User: A phenylalanine on a loop stands out in this site on the target, an SRPBCC domain-containing protein from Bacteroidota. How does the 64-residue minibinder meet it?

Target: MNTTHNITADSSKNVAFELFTSITINASAESVWKVLTDFEQYPEWNPFIKEIRGISFEPGGQIFAHIDNMKFKPIVQIYKENHIFEWLGKLFIKGLFDGRHRFELVENADGSTTLHHSEKFSGILVGLMKKKLDTEIRDSFEAMNVALKRRVEGQESRV

Starting binder: DIDEKILKEILRKILQAVVEVLEKILKKLKEAEKKGSNEKITEKIEEIEDQIDNLNNFMDRFLN

Structure prediction before any mutation:
Amino acid sequence: MNTTHNITADSSKNVAFELFTSITINASAESVWKVLTDFEQYPEWNPFIKEIRGISFEPGGQIFAHIDNMKFKPIVQIYKENHIFEWLGKLFIKGLFDGRHRFELVENADGSTTLHHSEKFSGILVGLMKKKLDTEIRDSFEAMNVALKRRVEGQESRV
Amino acid sequence: DIDEKILKEILRKILQAVVEVLEKILKKLKEAEKKGSNEKITEKIEEIEDQIDNLNNFMDRFLN
């Protein structure tokens, strides 16, 4: 029995700040996912995440992420093809400044896809940082969303 | 507003002290590496260097 996992999974009461963004992309979830998970191409288009590397993206796997000039080794929480990619990262030690970063794709009836790009921030430092999270970091999320939309739709228009 | 600046300065000093401890550990690991190369020591050195860089970048980005 792994009680530690249950404590981590029920950390919603400890969330100090949530950042939610979304964007509708005129392409299928499969097309969006292909670009989103083509990590080697991130330097070509992604203004926010410079690099993601991993041997395994199964839940529990540790990956490398270079985000906003900081380097993290987050733990994959969810990786479901064409649907959800989520990880849990920490600045230094758990409980100081932690982020649950999530990309969720919802395919709409008209064949377009809505990306929900969000992060749940927790830890004792988050309250001090809320203003920058809600401004500068939100802008970075939205810039990535726009860049992803442009890249996916640019590839679709080449048909 | 002035209370926030004071709180940020206190936190900056605390994190600077953590960095100083990490730097001392790093120095000892680098000395050990010179005595006998070990993949586990080399990997730990890189991990601590990344932690120091992240803490310094965090202080510069969020606590100034």

Expert: That is the target's Phe92, touched by both binder helices. The first helix also meets the target's Leu125 and Leu128, while the second reaches from its Lys71 and Leu91 to Met129 and Lys132. All structures and binding effects here are model predictions, with nothing measured.

User: True or false: editing the binder with D53N+R61F would cost it some binding.

Expert: False; it is predicted to gain. Asn53 adds a hydrogen bond to the backbone of the target's Asn69. Phe61 gives up arginine's salt bridges to the target's Asp68 and Glu136, keeps the Lys132 backbone bond, and packs against Lys132, Glu136 and Ile137. The binder's Asn57 and Phe62 also gain packing. Nonpolar burial may outweigh the charge pairs, though either edit could be responsible. This mutant becomes the working design.

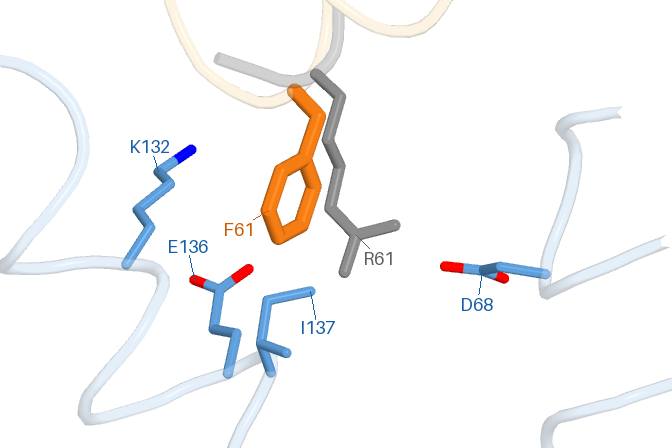
R61F, with the old side chain gray, the new one orange, and the target's Asp68, Lys132, Glu136 and Ile137 blue. Here and below, any dashes link polar atoms that lie close in one sampled model; the text counts only contacts that most of the models share.

User: Does N53H+N54E tend to improve or spoil binding?

Expert: It is predicted to spoil it badly. The binder's Asn53 and Asn54 hydrogen-bond to the target backbone at Asn69 and Lys71. The mutant has no reliable placement, so its contacts are unknown, but losing both small amides may unseat the helix.

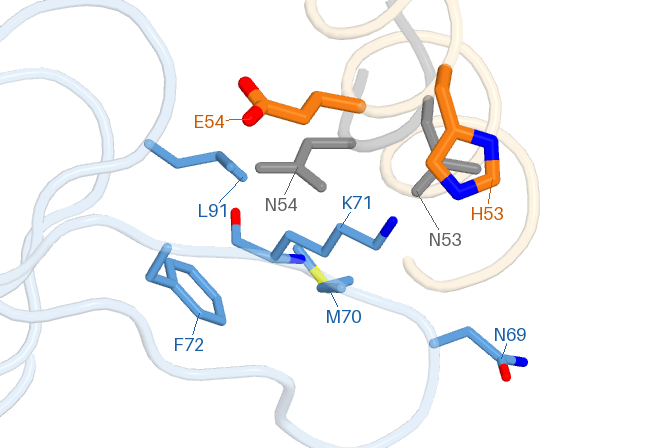
N53H+N54E near the target's Asn69, Met70 and Lys71.

User: How does N57S+F58M+F61Y change binding?

Expert: It erodes predicted binding. Ser57 still touches the target's Met70, and Met58 trades Leu125 for Met70. Tyr61 hydrogen-bonds to the target's Asp68 but leaves Glu136, Ile137 and the Lys132 backbone. The binder's Phe62 also loses much of its packing, which the new bond may not repay.

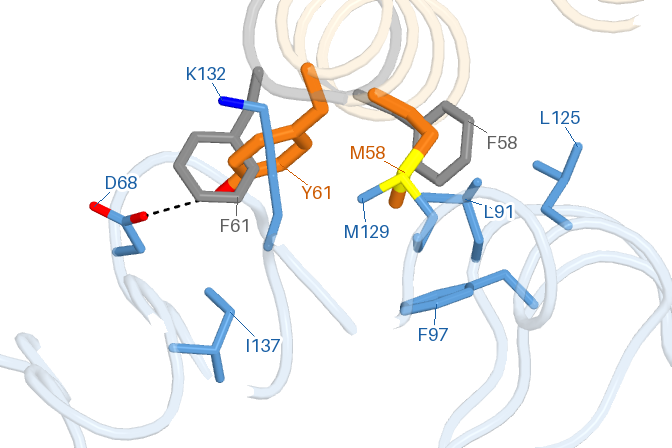
F58M+F61Y with the target's Asp68, Leu91, Met129 and Lys132.

User: If E4R+F58M were built, would it beat the working design?

Expert: Probably not; it is predicted to fall short. Arg4 exchanges packing on the target's Leu128 for a bond to the Gly127 backbone. Met58 lacks the ring's contact with the target's Leu125, and the binder's Phe62 and Leu63 each lose a partner. Looser packing is a possible cause.

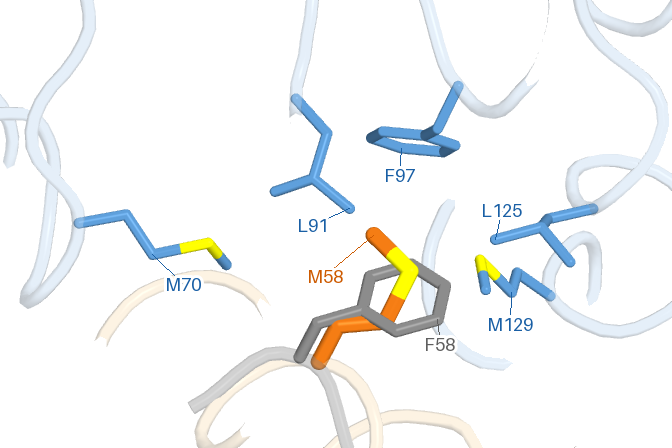
F58M among the target's Leu91, Phe97, Leu125 and Met129.

User: Assume L7F+F62Y is introduced. Is binding predicted to drop?

Expert: Yes, it is. Phe7 rests on the target's Leu128 just as leucine does. Tyr62 keeps the target's Met129 and Lys132 but loses Phe97 and Leu133, perhaps because a hydroxyl suits that greasy patch poorly.

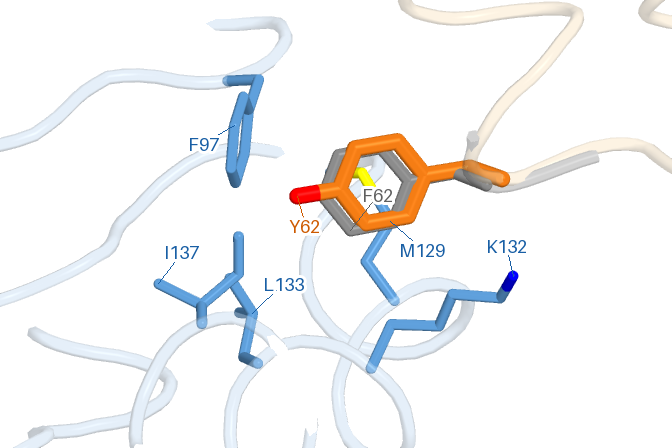
F62Y beside the target's Phe97, Met129, Lys132 and Leu133.

User: True or false: N53L+F62I would cost some binding.

Expert: True, in the prediction. Leu53 touches the target's Lys71, but its side chain cannot hydrogen-bond to Asn69. Ile62 only grazes the target's Lys132, where phenylalanine also reaches Phe97, Met129 and Leu133. Either loss could matter.

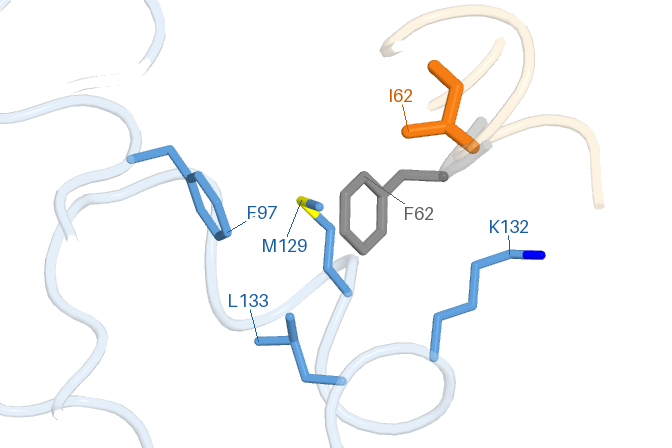
F62I with the target's Phe97, Met129, Lys132 and Leu133.

User: Would L11F+N54Q help or harm binding?

Expert: The model expects great harm. Phe11 still meets the target's Leu125, and Gln54 keeps the bond to its Lys71 backbone. However, the binder's Val18 and Gln51 leave Phe92, and its Asn53 releases Asn69. The larger side chains may shift the binder, despite a new salt bridge from its Asp50 to Lys71.

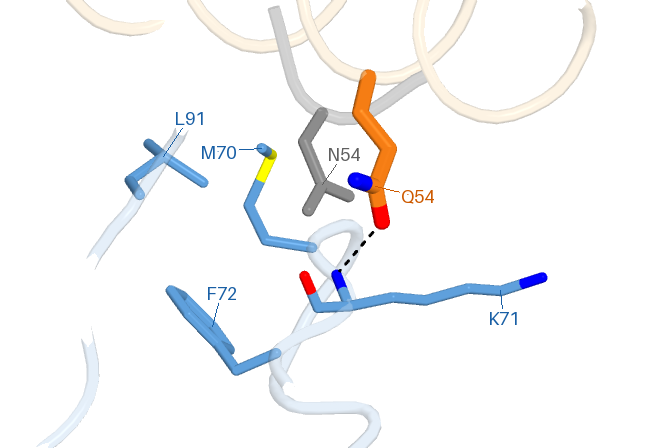
N54Q alongside the target's Met70, Lys71 and Phe72.

User: Briefly, what does Q51L+N54H do to binding?

Expert: It sharply erodes predicted binding. In the working design, Gln51 lies against the target's Phe92 and Asn54 bonds to its Lys71 backbone. The mutant cannot be placed with confidence. All three mutants replacing Asn54 fare very poorly, suggesting a tight fit there, though each carries another edit.

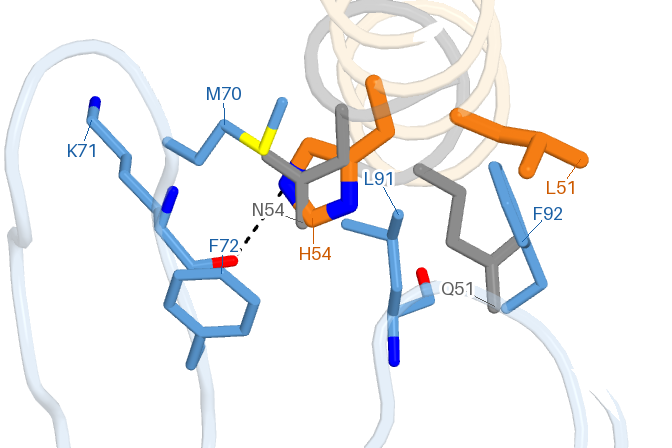
Q51L+N54H near the target's Met70, Lys71, Leu91 and Phe92.

User: Would a D50N+F58V+F61M mutant outdo the working design?

Expert: Probably not; its computed binding is weaker. Asn50 stays on the target's Lys71. Val58 keeps the target's Leu91 and Met129 but not Phe97 or Leu125. Met61 retains the Lys132 backbone bond without the ring's packing. With two rings removed together, the cost cannot be assigned to either.

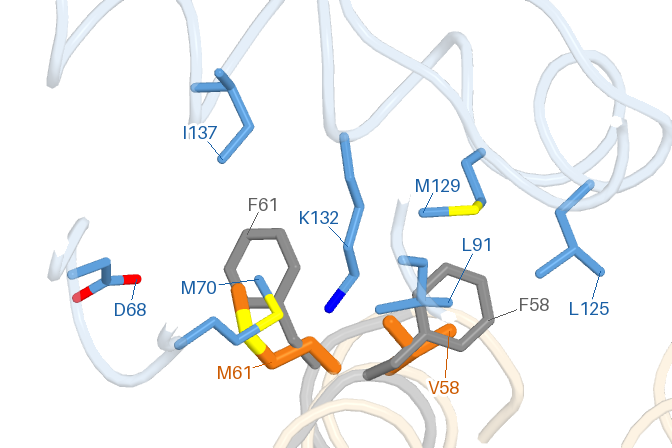
F58V+F61M with the target's Leu91, Met129, Lys132 and Ile137.

User: Suppose Q51L+F62L goes in. Does predicted binding fall?

Expert: Yes, it falls. Leu51 preserves the contact with the target's Phe92. Leu62 abandons phenylalanine's partners for the target's Ile137, which the binder's Phe61 then loses. Leucine seems to cover this patch less well than a ring.

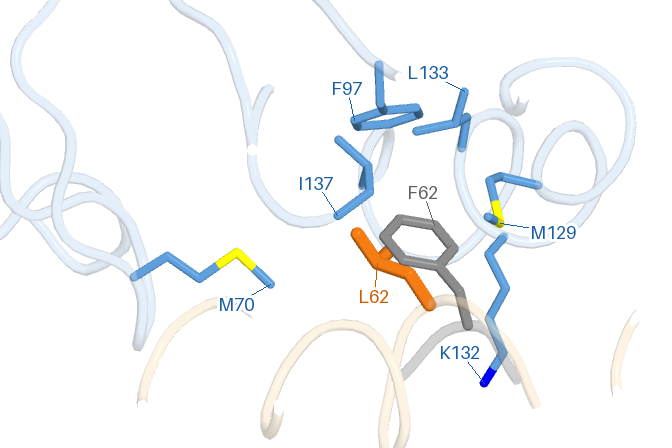
F62L near the target's Met129, Lys132, Leu133 and Ile137.

User: True or false: E4K+F58M would weaken binding.

Expert: True, a loss is predicted. Lys4 only brushes the target's Leu128, where glutamate packs. Met58 keeps all of phenylalanine's partners this time, so its own contacts don't explain the result. The binder's Phe62 and Leu63 again slip off the target's Phe97 and Met129.

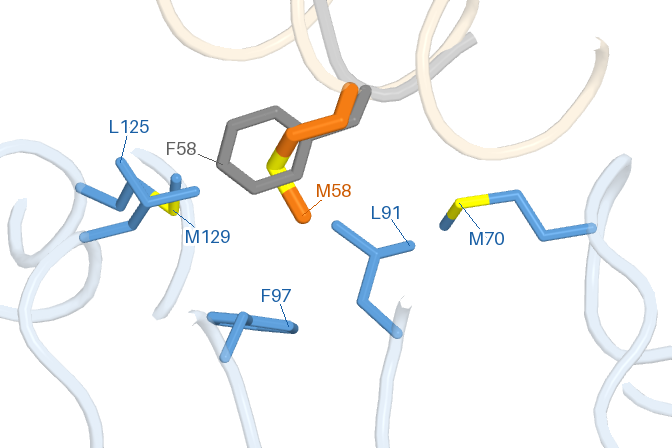
F58M facing the target's Leu91, Phe97, Leu125 and Met129.

User: Does E4I+L22K+F62L tend to improve or spoil binding?

Expert: It tends to spoil it in the model. Ile4 hardly reaches the target's Leu128, and Leu62 shifts to its Met70 and Ile137, keeping only Phe97. Lys22 loses leucine's contact with the target's Phe92, and the binder's Val18 and Gln51 lose theirs too. A charge may be unwelcome beside that ring.

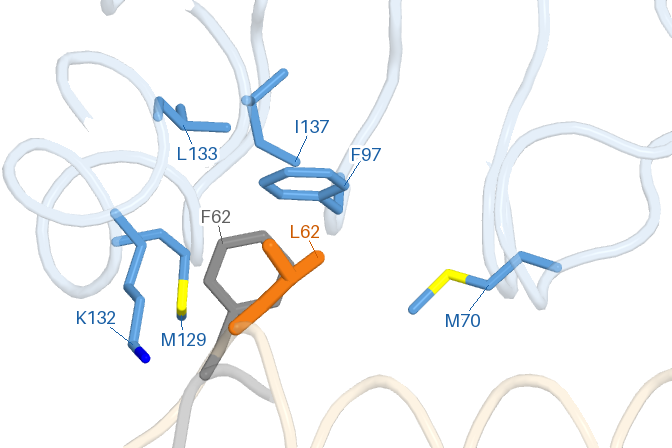
F62L with the target's Met70, Phe97 and Ile137.

User: In short, how does L11E+F61M affect binding?

Expert: It lowers predicted binding. Glu11 still touches the target's Leu125, but puts a charge against a nonpolar side chain. Met61 keeps the backbone bond to the target's Lys132 while losing the packing there and on Glu136 and Ile137. Both edits could contribute.

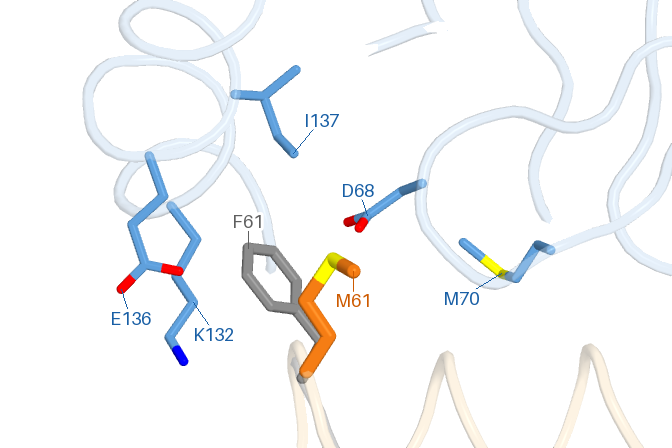
F61M beside the target's Lys132, Glu136 and Ile137.

User: Assuming L11A+E47D were made, would it beat the working design?

Expert: Most likely, yes, by the prediction. Asp47 forms a salt bridge with the target's Lys73, where glutamate has no lasting contact. Ala11 only skims the target's Leu125 and Leu128, and the binder's Phe62 and Leu63 lose Phe97 and Met129, so those contacts look dispensable. The bridge may explain the gain, though less bulk at 11 could help too. This is the new working design.

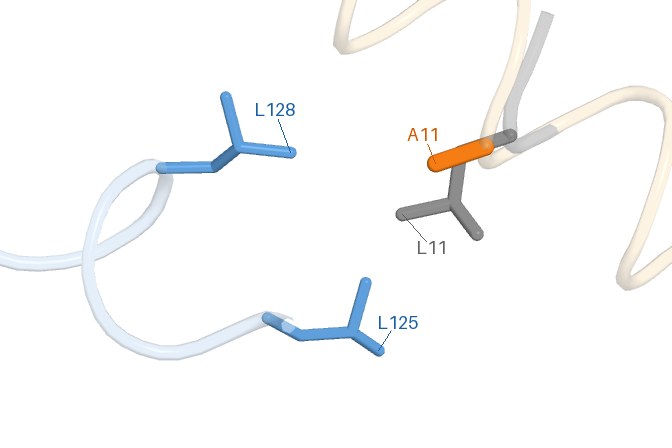
L11A opposite the target's Leu125 and Leu128.

User: Assume D50Y+F61D is introduced. Is binding expected to drop?

Expert: No, it is predicted to stay about level. Tyr50 extends aspartate's contact with the target's Lys71 to Phe64 and Lys73, and the binder's Glu46 pairs with Lys73. Asp61 loses the ring's packing and sits near the target's like-charged Asp68, but bonds to Asn69 and the Lys132 backbone. Gains and losses may cancel, and the working design stays unchanged.

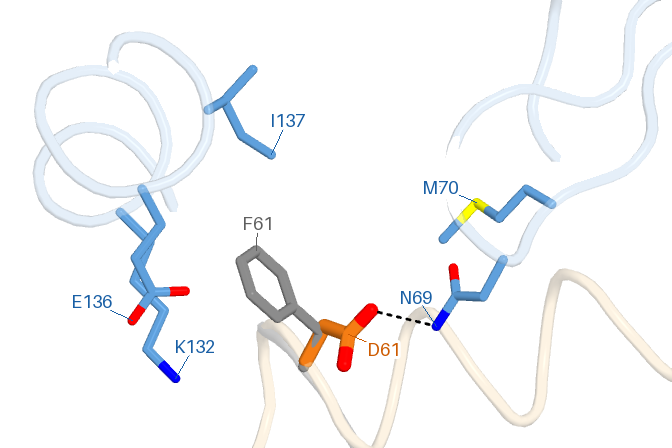
F61D near the target's Asn69, Lys132 and Glu136.

User: True or false: N53D+F61E would cost some binding.

Expert: True, according to the model. Asp53 loses the bond to the target's Asn69 backbone. Glu61 keeps the Lys132 backbone bond, but replaces ring packing with a negative charge near the target's Glu136. Repulsion may add to the cost, with no new tyrosine at 50 to offset it.

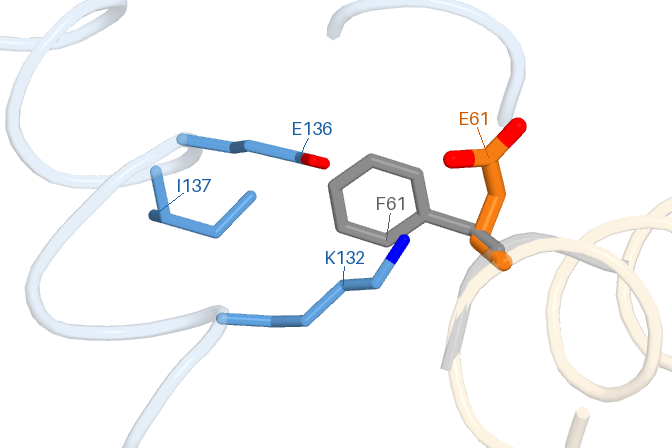
F61E with the target's Lys132, Glu136 and Ile137.

User: Would S37G+I45A+F58V improve or spoil binding?

Expert: It is predicted to improve it. The binder's positions 37, in a loop, and 45, in the second helix, make no lasting target contact before or after. Val58 keeps the target's Leu91 and Met129 while losing Phe97 and Leu125. The contacts don't explain the gain, which might come from how the binder folds. Evidently valine is tolerated here with Phe61 retained. This mutant becomes the working design.

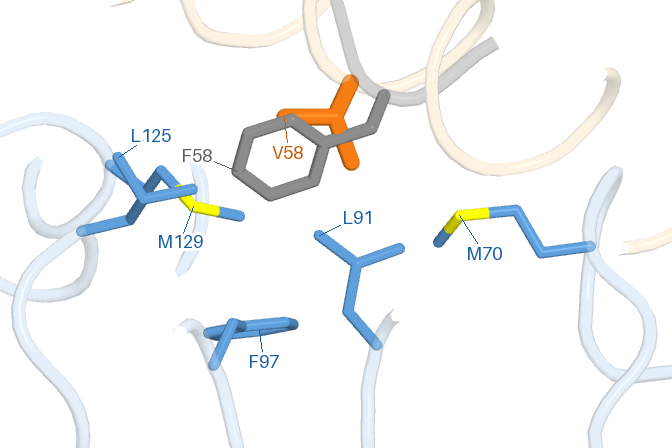
F58V among the target's Leu91, Phe97, Leu125 and Met129.

User: How does G36S+Q51E+N64T change binding?

Expert: It leaves predicted binding about as is. The binder's position 36 stays clear of the target, and Thr64 just grazes the target's Lys132. Glu51 keeps glutamine's packing on the target's Phe92 and adds a bond to its backbone, with no evident benefit. These edits are not kept.

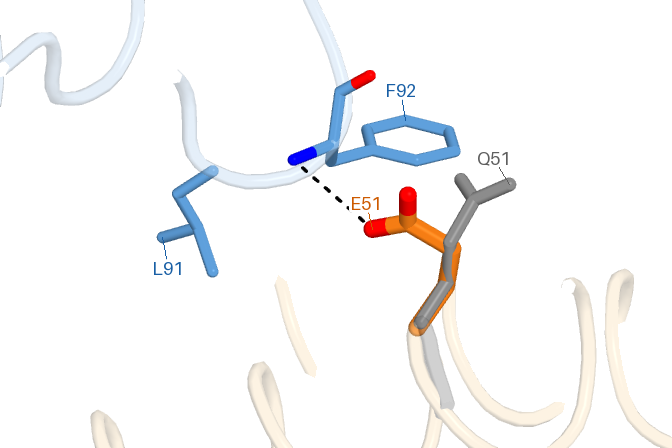
Q51E next to the target's Leu91 and Phe92.

User: Which design comes out best, then?

Expert: The one carrying L11A+S37G+I45A+E47D+D53N+F58V+R61F. It is predicted to bind far better than the starting binder, with a confidently modelled interface.

Final binder: DIDEKILKEIARKILQAVVEVLEKILKKLKEAEKKGGNEKITEKAEDIEDQINNLNNVMDFFLN

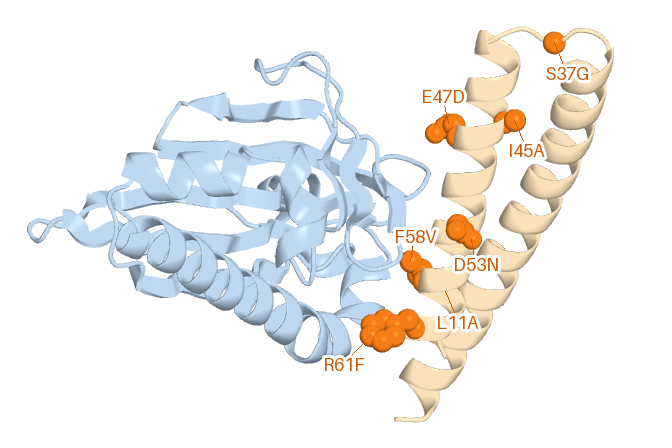
The final complex, with the target pale blue, the binder pale orange and the side chains that differ from the start as orange spheres.

User: What does this target want from a binder?

Expert: The predictions favor nonpolar packing bordered by well-placed polar groups, though every mutant combines edits, so single preferences are inferences. The binder's Val18, Leu22, Gln51 and Leu55 surround the target's Phe92, while its Leu7 and Leu63 meet Leu128. Phenylalanines at 61 and 62 cover the target's helical patch from Met129 to Ile137. Valine suffices at 58, and alanine at 11.

On the polar side, the predictions favor Asn54 for the target's Lys71 backbone, asparagine at 53 near its Asn69, and Asp47 for its Lys73.

They argue most strongly against replacing the binder's Asn54. They also disfavor tyrosine or aliphatic residues at 62, methionine at 58, methionine, tyrosine or glutamate at 61, charge at 11 or 22, and extra bulk at 11.